The target was a bacterial polymerase nucleotidyl transferase domain-containing protein: MIDLNKIKSILIQLKPELLLKYPIASIGLFGSVVRDDFNTNSDIDIIVDFNGNIGIEFVTLAEELEQKLNRKVDLVSRGGIKQKYFNVIEPEIIYV

The starting binder was a 121-residue nanobody: QVQLQESGGGLVQAGGSLRLSCAASGTIVSIDAMGWYRQAPGKEREFVAAITSDGSINYADSVKGRFTISRDNAKNTVYLQMNSLKPEDTAVYYCAVRARLRGEPNPKVYWGQGTQVTVSS

Predicted complex (target, then binder):
């Protein structure tokens, strides 16, 4: 079973390439993967803050992460969510 | 603005080595990532290696164990040591630098002009 430490390790290794491909300001894990209720059927929830315009690259980034993590990824843009939702998840985010 | 000076390319026999360099200069406030891409004739540009300012490194699977990326922060320079070269490594190699410039709020990626690497069999 893939766990939080393995997922973090993979993201840390990917980060140098991702920074050269996408206008990423930060990338973090949240949701069940950082809590007690992660299981074999859970998606990996990833939040990204972008410091430039992103279009189709958002879909491309999600697909790349799914391929590298060998697991479904639910990718969330920090700028695309409401502040109330961010306030709820912020305390659990583990940034890489 | 930003200039990237690439050097170190050339012709080498298979099994040989080359060291690429890329020096960044200009109105740079900070550099948070540097790396190399390559493009062979008729193919898409592909990732080779990258290094962040904190020293994290990633390589494409095709070059792991043969290529080593490093940087000199004092000179804003990134290097690619290429060992055990193969004919399939033949390509134009491009330096890429993620930098924030004076007067700009966000970093951007800047590209070099490319340096030819040719590996003969």
């Amino acid at each position: 079973m893939i766990d939080l430490n393995k997922i973090k390790s993979i993201l840390i290794q990917l980060k140098p390439e991702l920074l050269l491909k996408y206008p990423i300001a930060s990338i973090g894990l949240f949701g069940s993967v950082v809590r007690d209720d992660f299981n074999t059927n859970s998606d990996i929830d990833i939040i990204v803050d972008f410091n430039g315009n992103i279009g189709i690259e958002f879909v491309t980034l999600a697909e790349e992460l799914e391929q590298k993590l060998n697991r479904k990824v639910d990718l969330v843009s920090r700028g695309g969510i409401k502040q109330k939702y961010f306030n709820v998840i912020e305390p659990e985010i583990i940034y890489v | 603005q930003v200039q990237l000076q690439e050097s170190g390319g050339g012709l080498v026999q298979a099994g040989g080595s080359l060291r690429l360099s890329c020096a960044a200069s200009g109105t740079i406030v900070s550099i948070d990532a540097m790396g190399w891409y390559r493009q062979a004739p008729g193919k898409e540009r592909e990732f080779v290696a990258a290094i962040t300012s904190d020293g994290s490194i990633n390589y494409a699977d095709s070059v792991k164990g043969r290529f080593t990326i490093s940087r000199d922060n004092a000179k804003n320079t990134v290097y690619l040591q290429m060992n055990s070269l193969k004919p399939e490594d033949t390509a134009v190699y491009y330096c890429a630098v993620r930098a924030r410039l004076r007067g700009e709020p966000n970093p951007k990626v800047y590209w070099g002009q490319g340096t030819q690497v040719t590996v003969s069999s």

The site comprised a target helix bearing Pro16, Glu17, Leu19 and Leu20, the loop after it, and Asn51 in another loop. All three of the binder's complementarity-determining regions (CDRs) met it, as did framework residues Tyr37 and Phe47. Numbering is sequential along each chain and follows no antibody scheme. All structures and effects described here were predicted computationally and remain unverified by experiment.

## Variant 1: positions 50 and 98

The binder was changed by Ala50 to Glu in CDR2 and Arg98 to Ile in CDR3, and severe impairment was predicted. Ala50 had rested against target Pro16, while Arg98 had hydrogen-bonded to the backbone of target Leu19, Tyr22 and Ile24. The variant could not be placed reliably, and the two replacements' effects could not be separated.

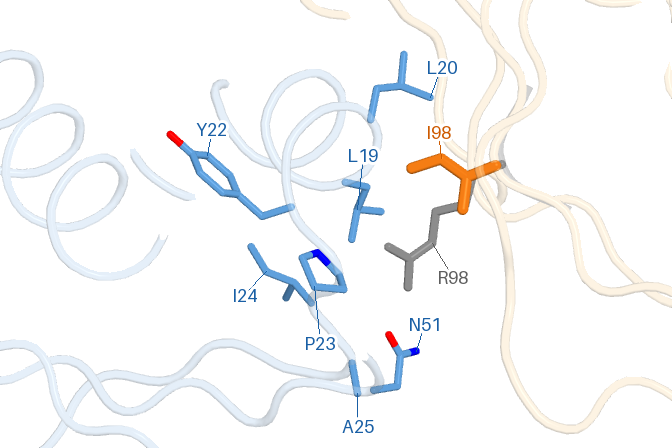
Arg98 (gray) to Ile (orange), overlaid on the earlier pose, with target residues including Leu19, Tyr22 and Ile24 in blue. Only one of the repeated predictions is pictured each time, with dashes for its possible hydrogen bonds; the text counts only contacts that most of the models share.

## Variant 2: position 98

The Arg98 to Ser variant was predicted to leave the binder far less able to bind than the starting design. Again no dependable pose emerged. Serine is probably too short to reach the target backbone that arginine had bonded, and the starting design remained the current lead.

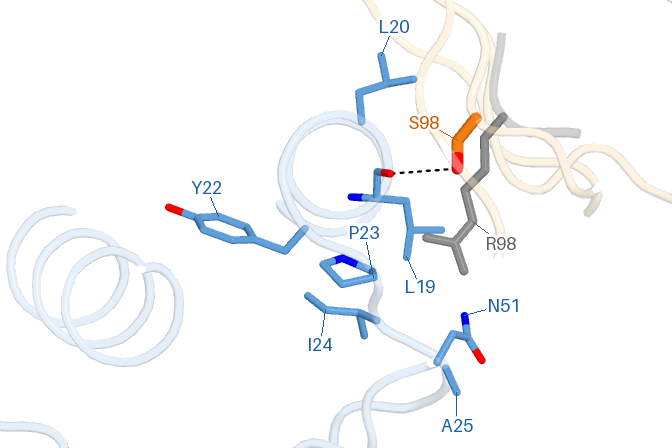
Arg98 to Ser, with target Leu19, Tyr22 and Ile24.

## Variant 3: position 56

Following Ser56 to Leu in CDR2, the binder was expected to bind more tightly. Serine had only grazed target Ile12 and Pro16, whereas leucine packed against both, plausibly burying more of this nonpolar patch. The variant became the current lead.

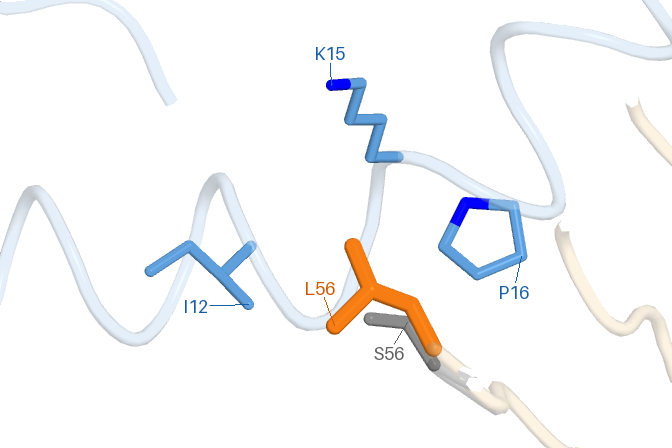
Ser56 to Leu, with target Ile12, Lys15 and Pro16.

## Variant 4: positions 58 and 106

With Asn58 to Gly in CDR2 and Asn106 to Ser in CDR3, modelled binding improved. Asn58 had lain against target Gln13 and Pro16 and hydrogen-bonded to Glu17, and Asn106 had bonded to the backbone of target Asn51. The smaller residues made only faint contact.

Elsewhere, binder Asp32 gained a hydrogen bond to target Asn51. Binder Arg98 gained backbone bonds to target Leu20 and Lys21 while losing its Ile24 bond and Leu19 packing, and binder Val109 left target Leu20. The smaller side chains may have let the interface resettle, though neither could be credited alone. Both were carried forward.

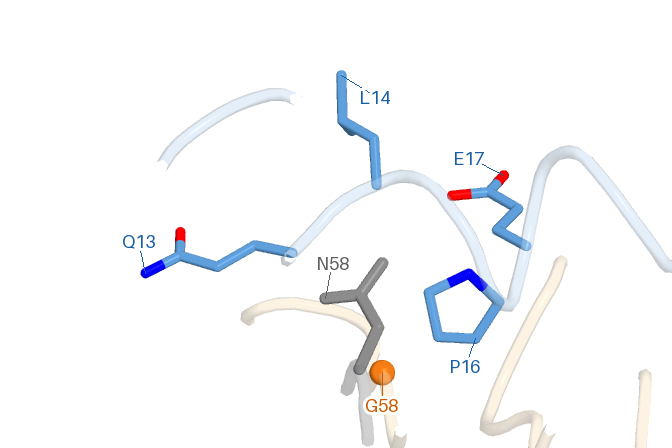
Asn58 to Gly, with target Gln13, Pro16 and Glu17.

## Variant 5: position 57

The binder was changed by Ile57 to Pro in CDR2, and the predicted result was enhanced binding. Both residues merely brushed target Pro16, but binder Ala50 now also reached target Leu20. Proline restricts the backbone and may have held CDR2 in a favorable shape. This variant became the current lead.

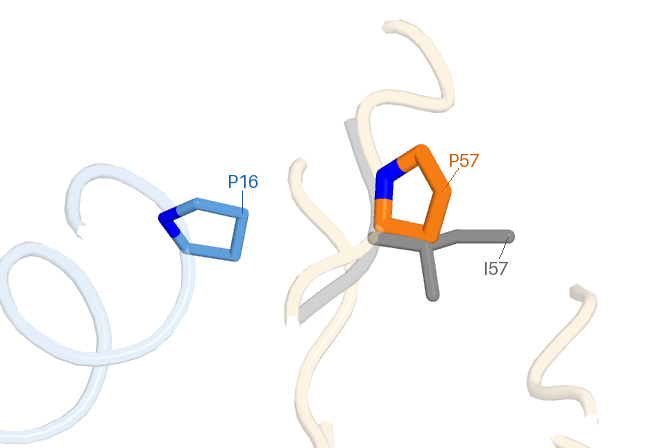
Ile57 to Pro, beside target Pro16.

## Variant 6: position 56

The Leu56 to Phe variant was computed to be less able to bind. In the current lead, leucine contacted target Ile12, Lys15 and Pro16, and phenylalanine lost the Lys15 contact. A flat, rigid ring may have fitted this patch less well than a branched chain, and leucine was retained.

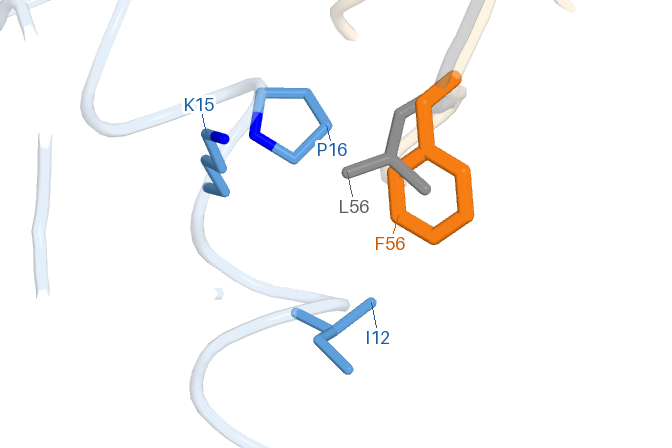
Leu56 to Phe, with target Ile12, Lys15 and Pro16.

## Variant 7: position 57

Following Pro57 to Phe, the binder was expected to bind less tightly. Contact with target Pro16 stayed marginal, but binder Leu56 lost its packing against target Ile12 and Pro16, as did binder Ala50 against target Leu20. This suggested that position 57 acted by positioning other CDR2 residues. Proline was kept.

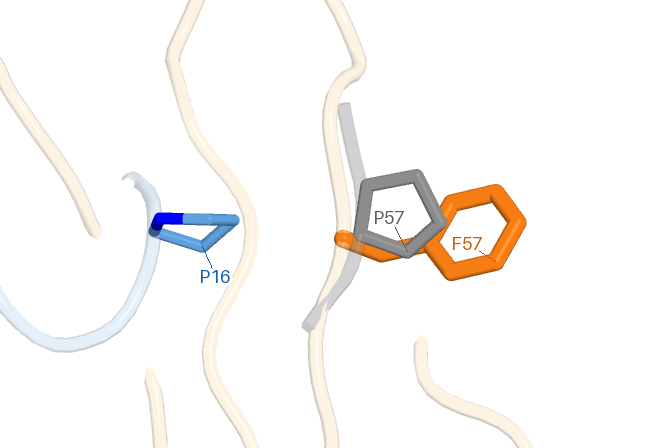
Pro57 to Phe, beside target Pro16.

## Variant 8: position 58

With Gly58 to Lys in place, modelled binding was far worse. Where glycine had made little contact, lysine pressed against target Leu14, Pro16 and Glu17 and formed a salt bridge with Glu17, but it also approached the like charge of target Lys68. Binder Asp32 lost its bond to target Asn51, and the Leu56 and Arg98 contacts shifted back toward their earlier pattern. Repulsion and bulk probably outweighed the salt bridge, and glycine stayed.

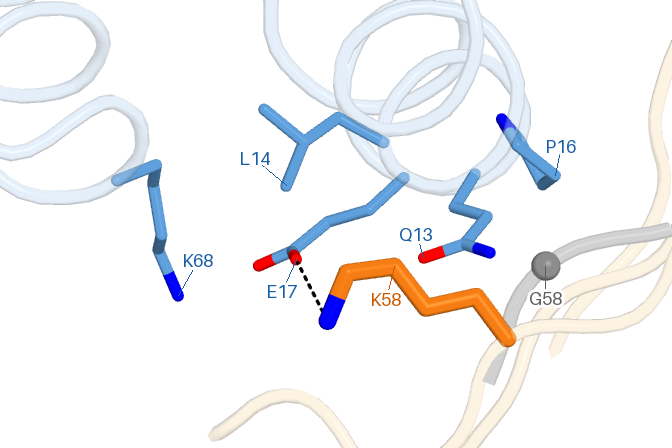
Gly58 to Lys, with target Leu14, Pro16, Glu17 and Lys68.

## Variant 9: positions 33 and 96

The binder was changed by Ala33 to Val in CDR1 and Ala96 to Ile in CDR3, which impaired predicted binding. Both positions still contacted target Leu20, and Val33 added Pro16. Binder Val109 regained target Leu20, but binder Tyr37 and Ala50 lost it, and Asp32 lost its hydrogen bond. Either larger residue may have disturbed the fit around that leucine, and neither was kept.

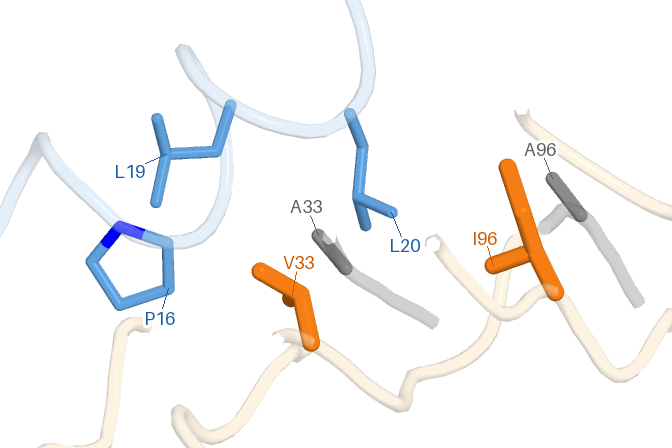
Ala33 to Val and Ala96 to Ile, with target Pro16, Leu19 and Leu20.

## Variant 10: position 98

The Arg98 to Val variant was predicted to be far less able to bind and was set aside. Arginine had hydrogen-bonded to the target backbone from Leu19 through Tyr22 and lain against Leu20, Tyr22 and Pro23. Valine kept only the Leu20 packing, and a new contact there from binder Phe47 did not compensate. As with serine, the likely deficit was the loss of a long hydrogen-bond donor at the helix end.

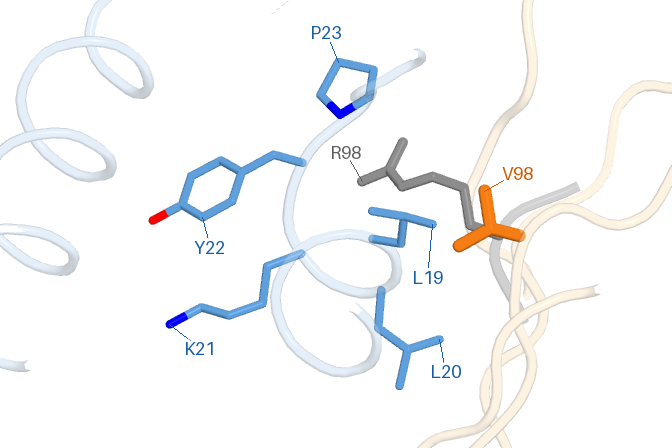
Arg98 to Val, with target Leu19 through Pro23.

## Variant 11: positions 35 and 106

Following Gly35 to Leu in CDR1 and Ser106 to Arg in CDR3, the binder was expected to bind much less tightly. Gly35 had skimmed target Leu20, and Ser106 target Asn51 and Gly52. Crowding at either position was possible, but without a reliable pose the cause remained unresolved. Both replacements were dropped.

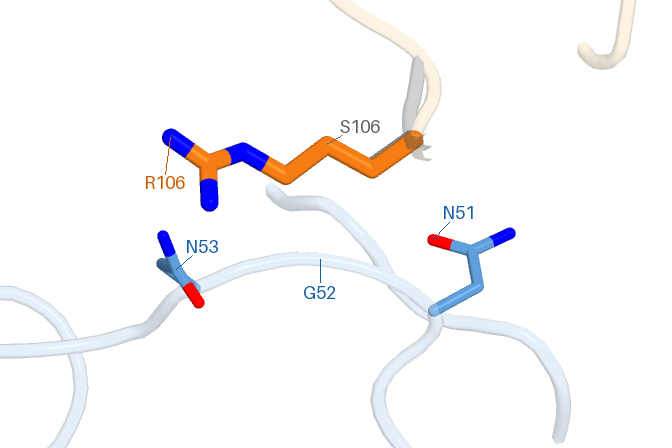
Ser106 to Arg, overlaid on the earlier pose, with target Asn51, Gly52 and Asn53.

## Variant 12: position 51

With Ile51 to Val in CDR2, modelled binding was about the same. Both side chains hardly reached target Pro16, so trimming one carbon apparently mattered little to the interface. The current lead was unchanged.

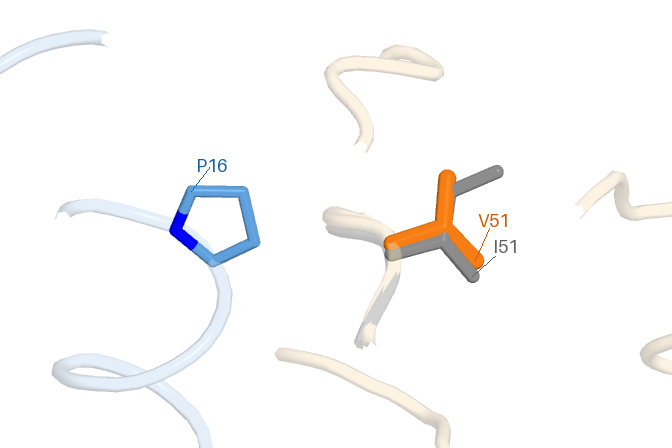
Binder Ile51 to Val, beside target Pro16.

## Variant 13: position 50

The binder was changed by Ala50 to Asp, and a large impairment was predicted. Alanine had sat against target Pro16 and Leu20. The variant adopted a different pose, in which aspartate contacted target Ile56 and bonded to its backbone. The original nonpolar site probably could not accommodate a buried charge, and alanine was retained.

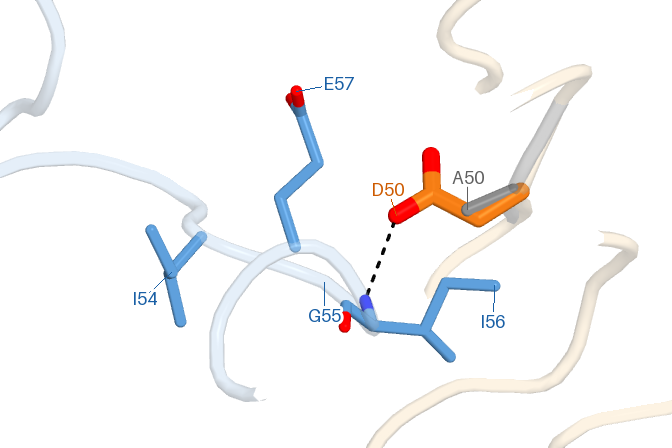
Ala50 to Asp, with the earlier binder overlaid on the new pose beside target Ile54 through Glu57.

## Variant 14: position 96

The Ala96 to Phe variant was computed to be far less able to bind and was not kept. Alanine had fitted against target Leu20, whereas phenylalanine yielded no trustworthy pose. Limited space was a likely cause, consistent with the paired variant that carried isoleucine here.

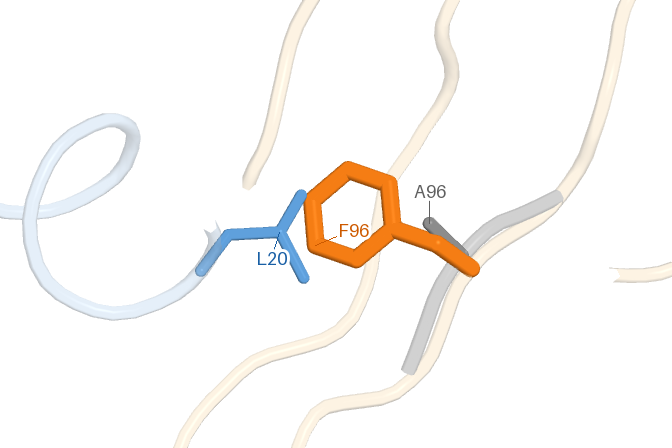
Ala96 to Phe, overlaid on the earlier pose, beside target Leu20.

## Variant 15: position 33

Following Ala33 to Ser, the binder was expected to bind about as tightly as the current lead. Serine preserved the packing against target Leu19 and Leu20 and added a hydrogen bond to the Pro16 backbone, while binder Ala50 lost target Leu20. Gain and loss may have cancelled, and alanine stayed.

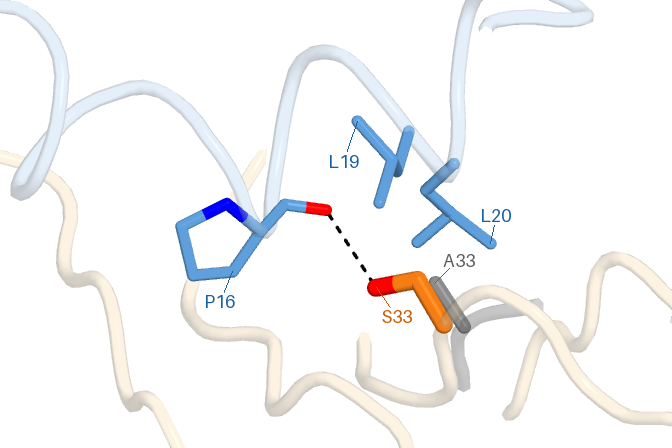
Ala33 to Ser, with target Pro16, Leu19 and Leu20.

## Variant 16: position 32

With Asp32 to Ser in CDR1, modelled binding was essentially unchanged. The hydrogen bond to target Asn51 gave way to glancing contacts with Leu19 and Asn51, suggesting that this bond contributed little. The replacement was not adopted.

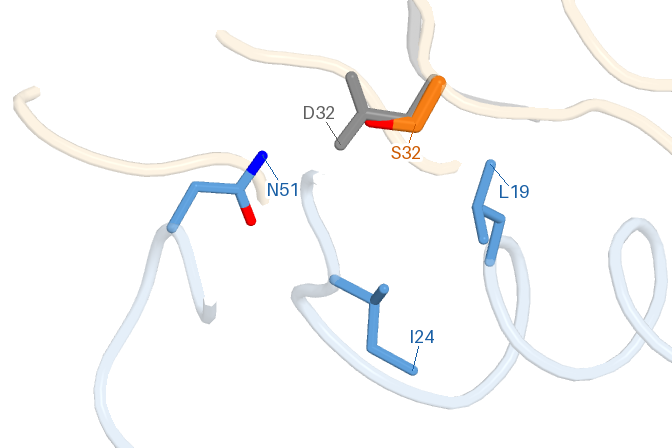
Asp32 to Ser, with target Leu19, Ile24 and Asn51.

## Variant 17: position 34

The binder was changed by Met34 to Trp in CDR1, with no net effect predicted. Both residues scarcely met target Leu20, although binder Ala50 lost its contact there. The side chain probably pointed away from the interface, and methionine was retained.

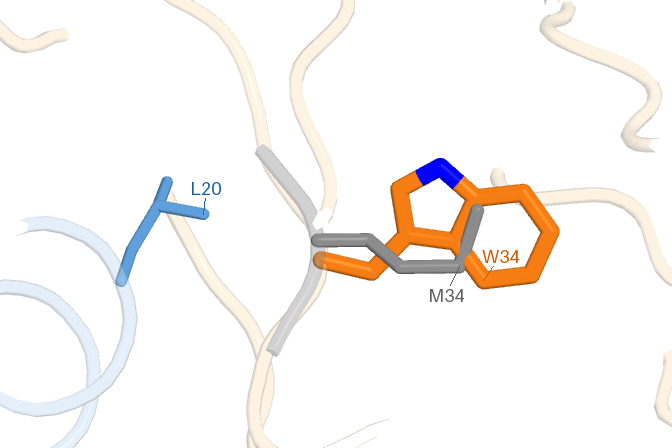
Met34 to Trp, beside target Leu20.

## The best design and the target's preferences

Variant 5 was the best design, with far better predicted binding than the start. It carried Ser56 to Leu, Ile57 to Pro, Asn58 to Gly and Asn106 to Ser, and its interface was modelled with confidence.

Its sequence was: QVQLQESGGGLVQAGGSLRLSCAASGTIVSIDAMGWYRQAPGKEREFVAAITSDGLPGYADSVKGRFTISRDNAKNTVYLQMNSLKPEDTAVYYCAVRARLRGEPSPKVYWGQGTQVTVSS

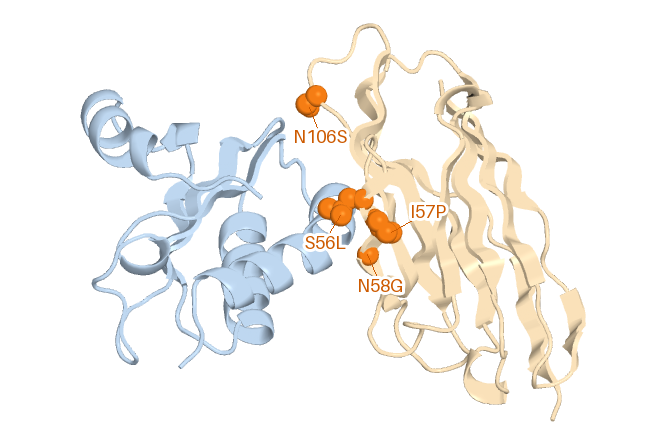
The final complex, with the target pale blue, the binder pale orange and side chains that differ from the start as orange spheres.

The predictions favored a binder that enclosed target Pro16, Leu19 and Leu20 and used Arg98 to hydrogen-bond to the backbone at the helix end. Small residues suited binder positions 33, 50 and 96, alongside Tyr37, Phe47 and Thr52. In CDR2, the preference was for leucine at 56 against target Ile12, Lys15 and Pro16, followed by proline at 57. Gly58 and Ser106 were favored as a pair, while binder positions 32, 34 and 51 tolerated the replacements tried.

The predictions argued against replacing Arg98, placing a negative charge at 50 or lysine at 58, introducing phenylalanine at 56 or 57, and adding bulk to the small side chains that faced target Leu20.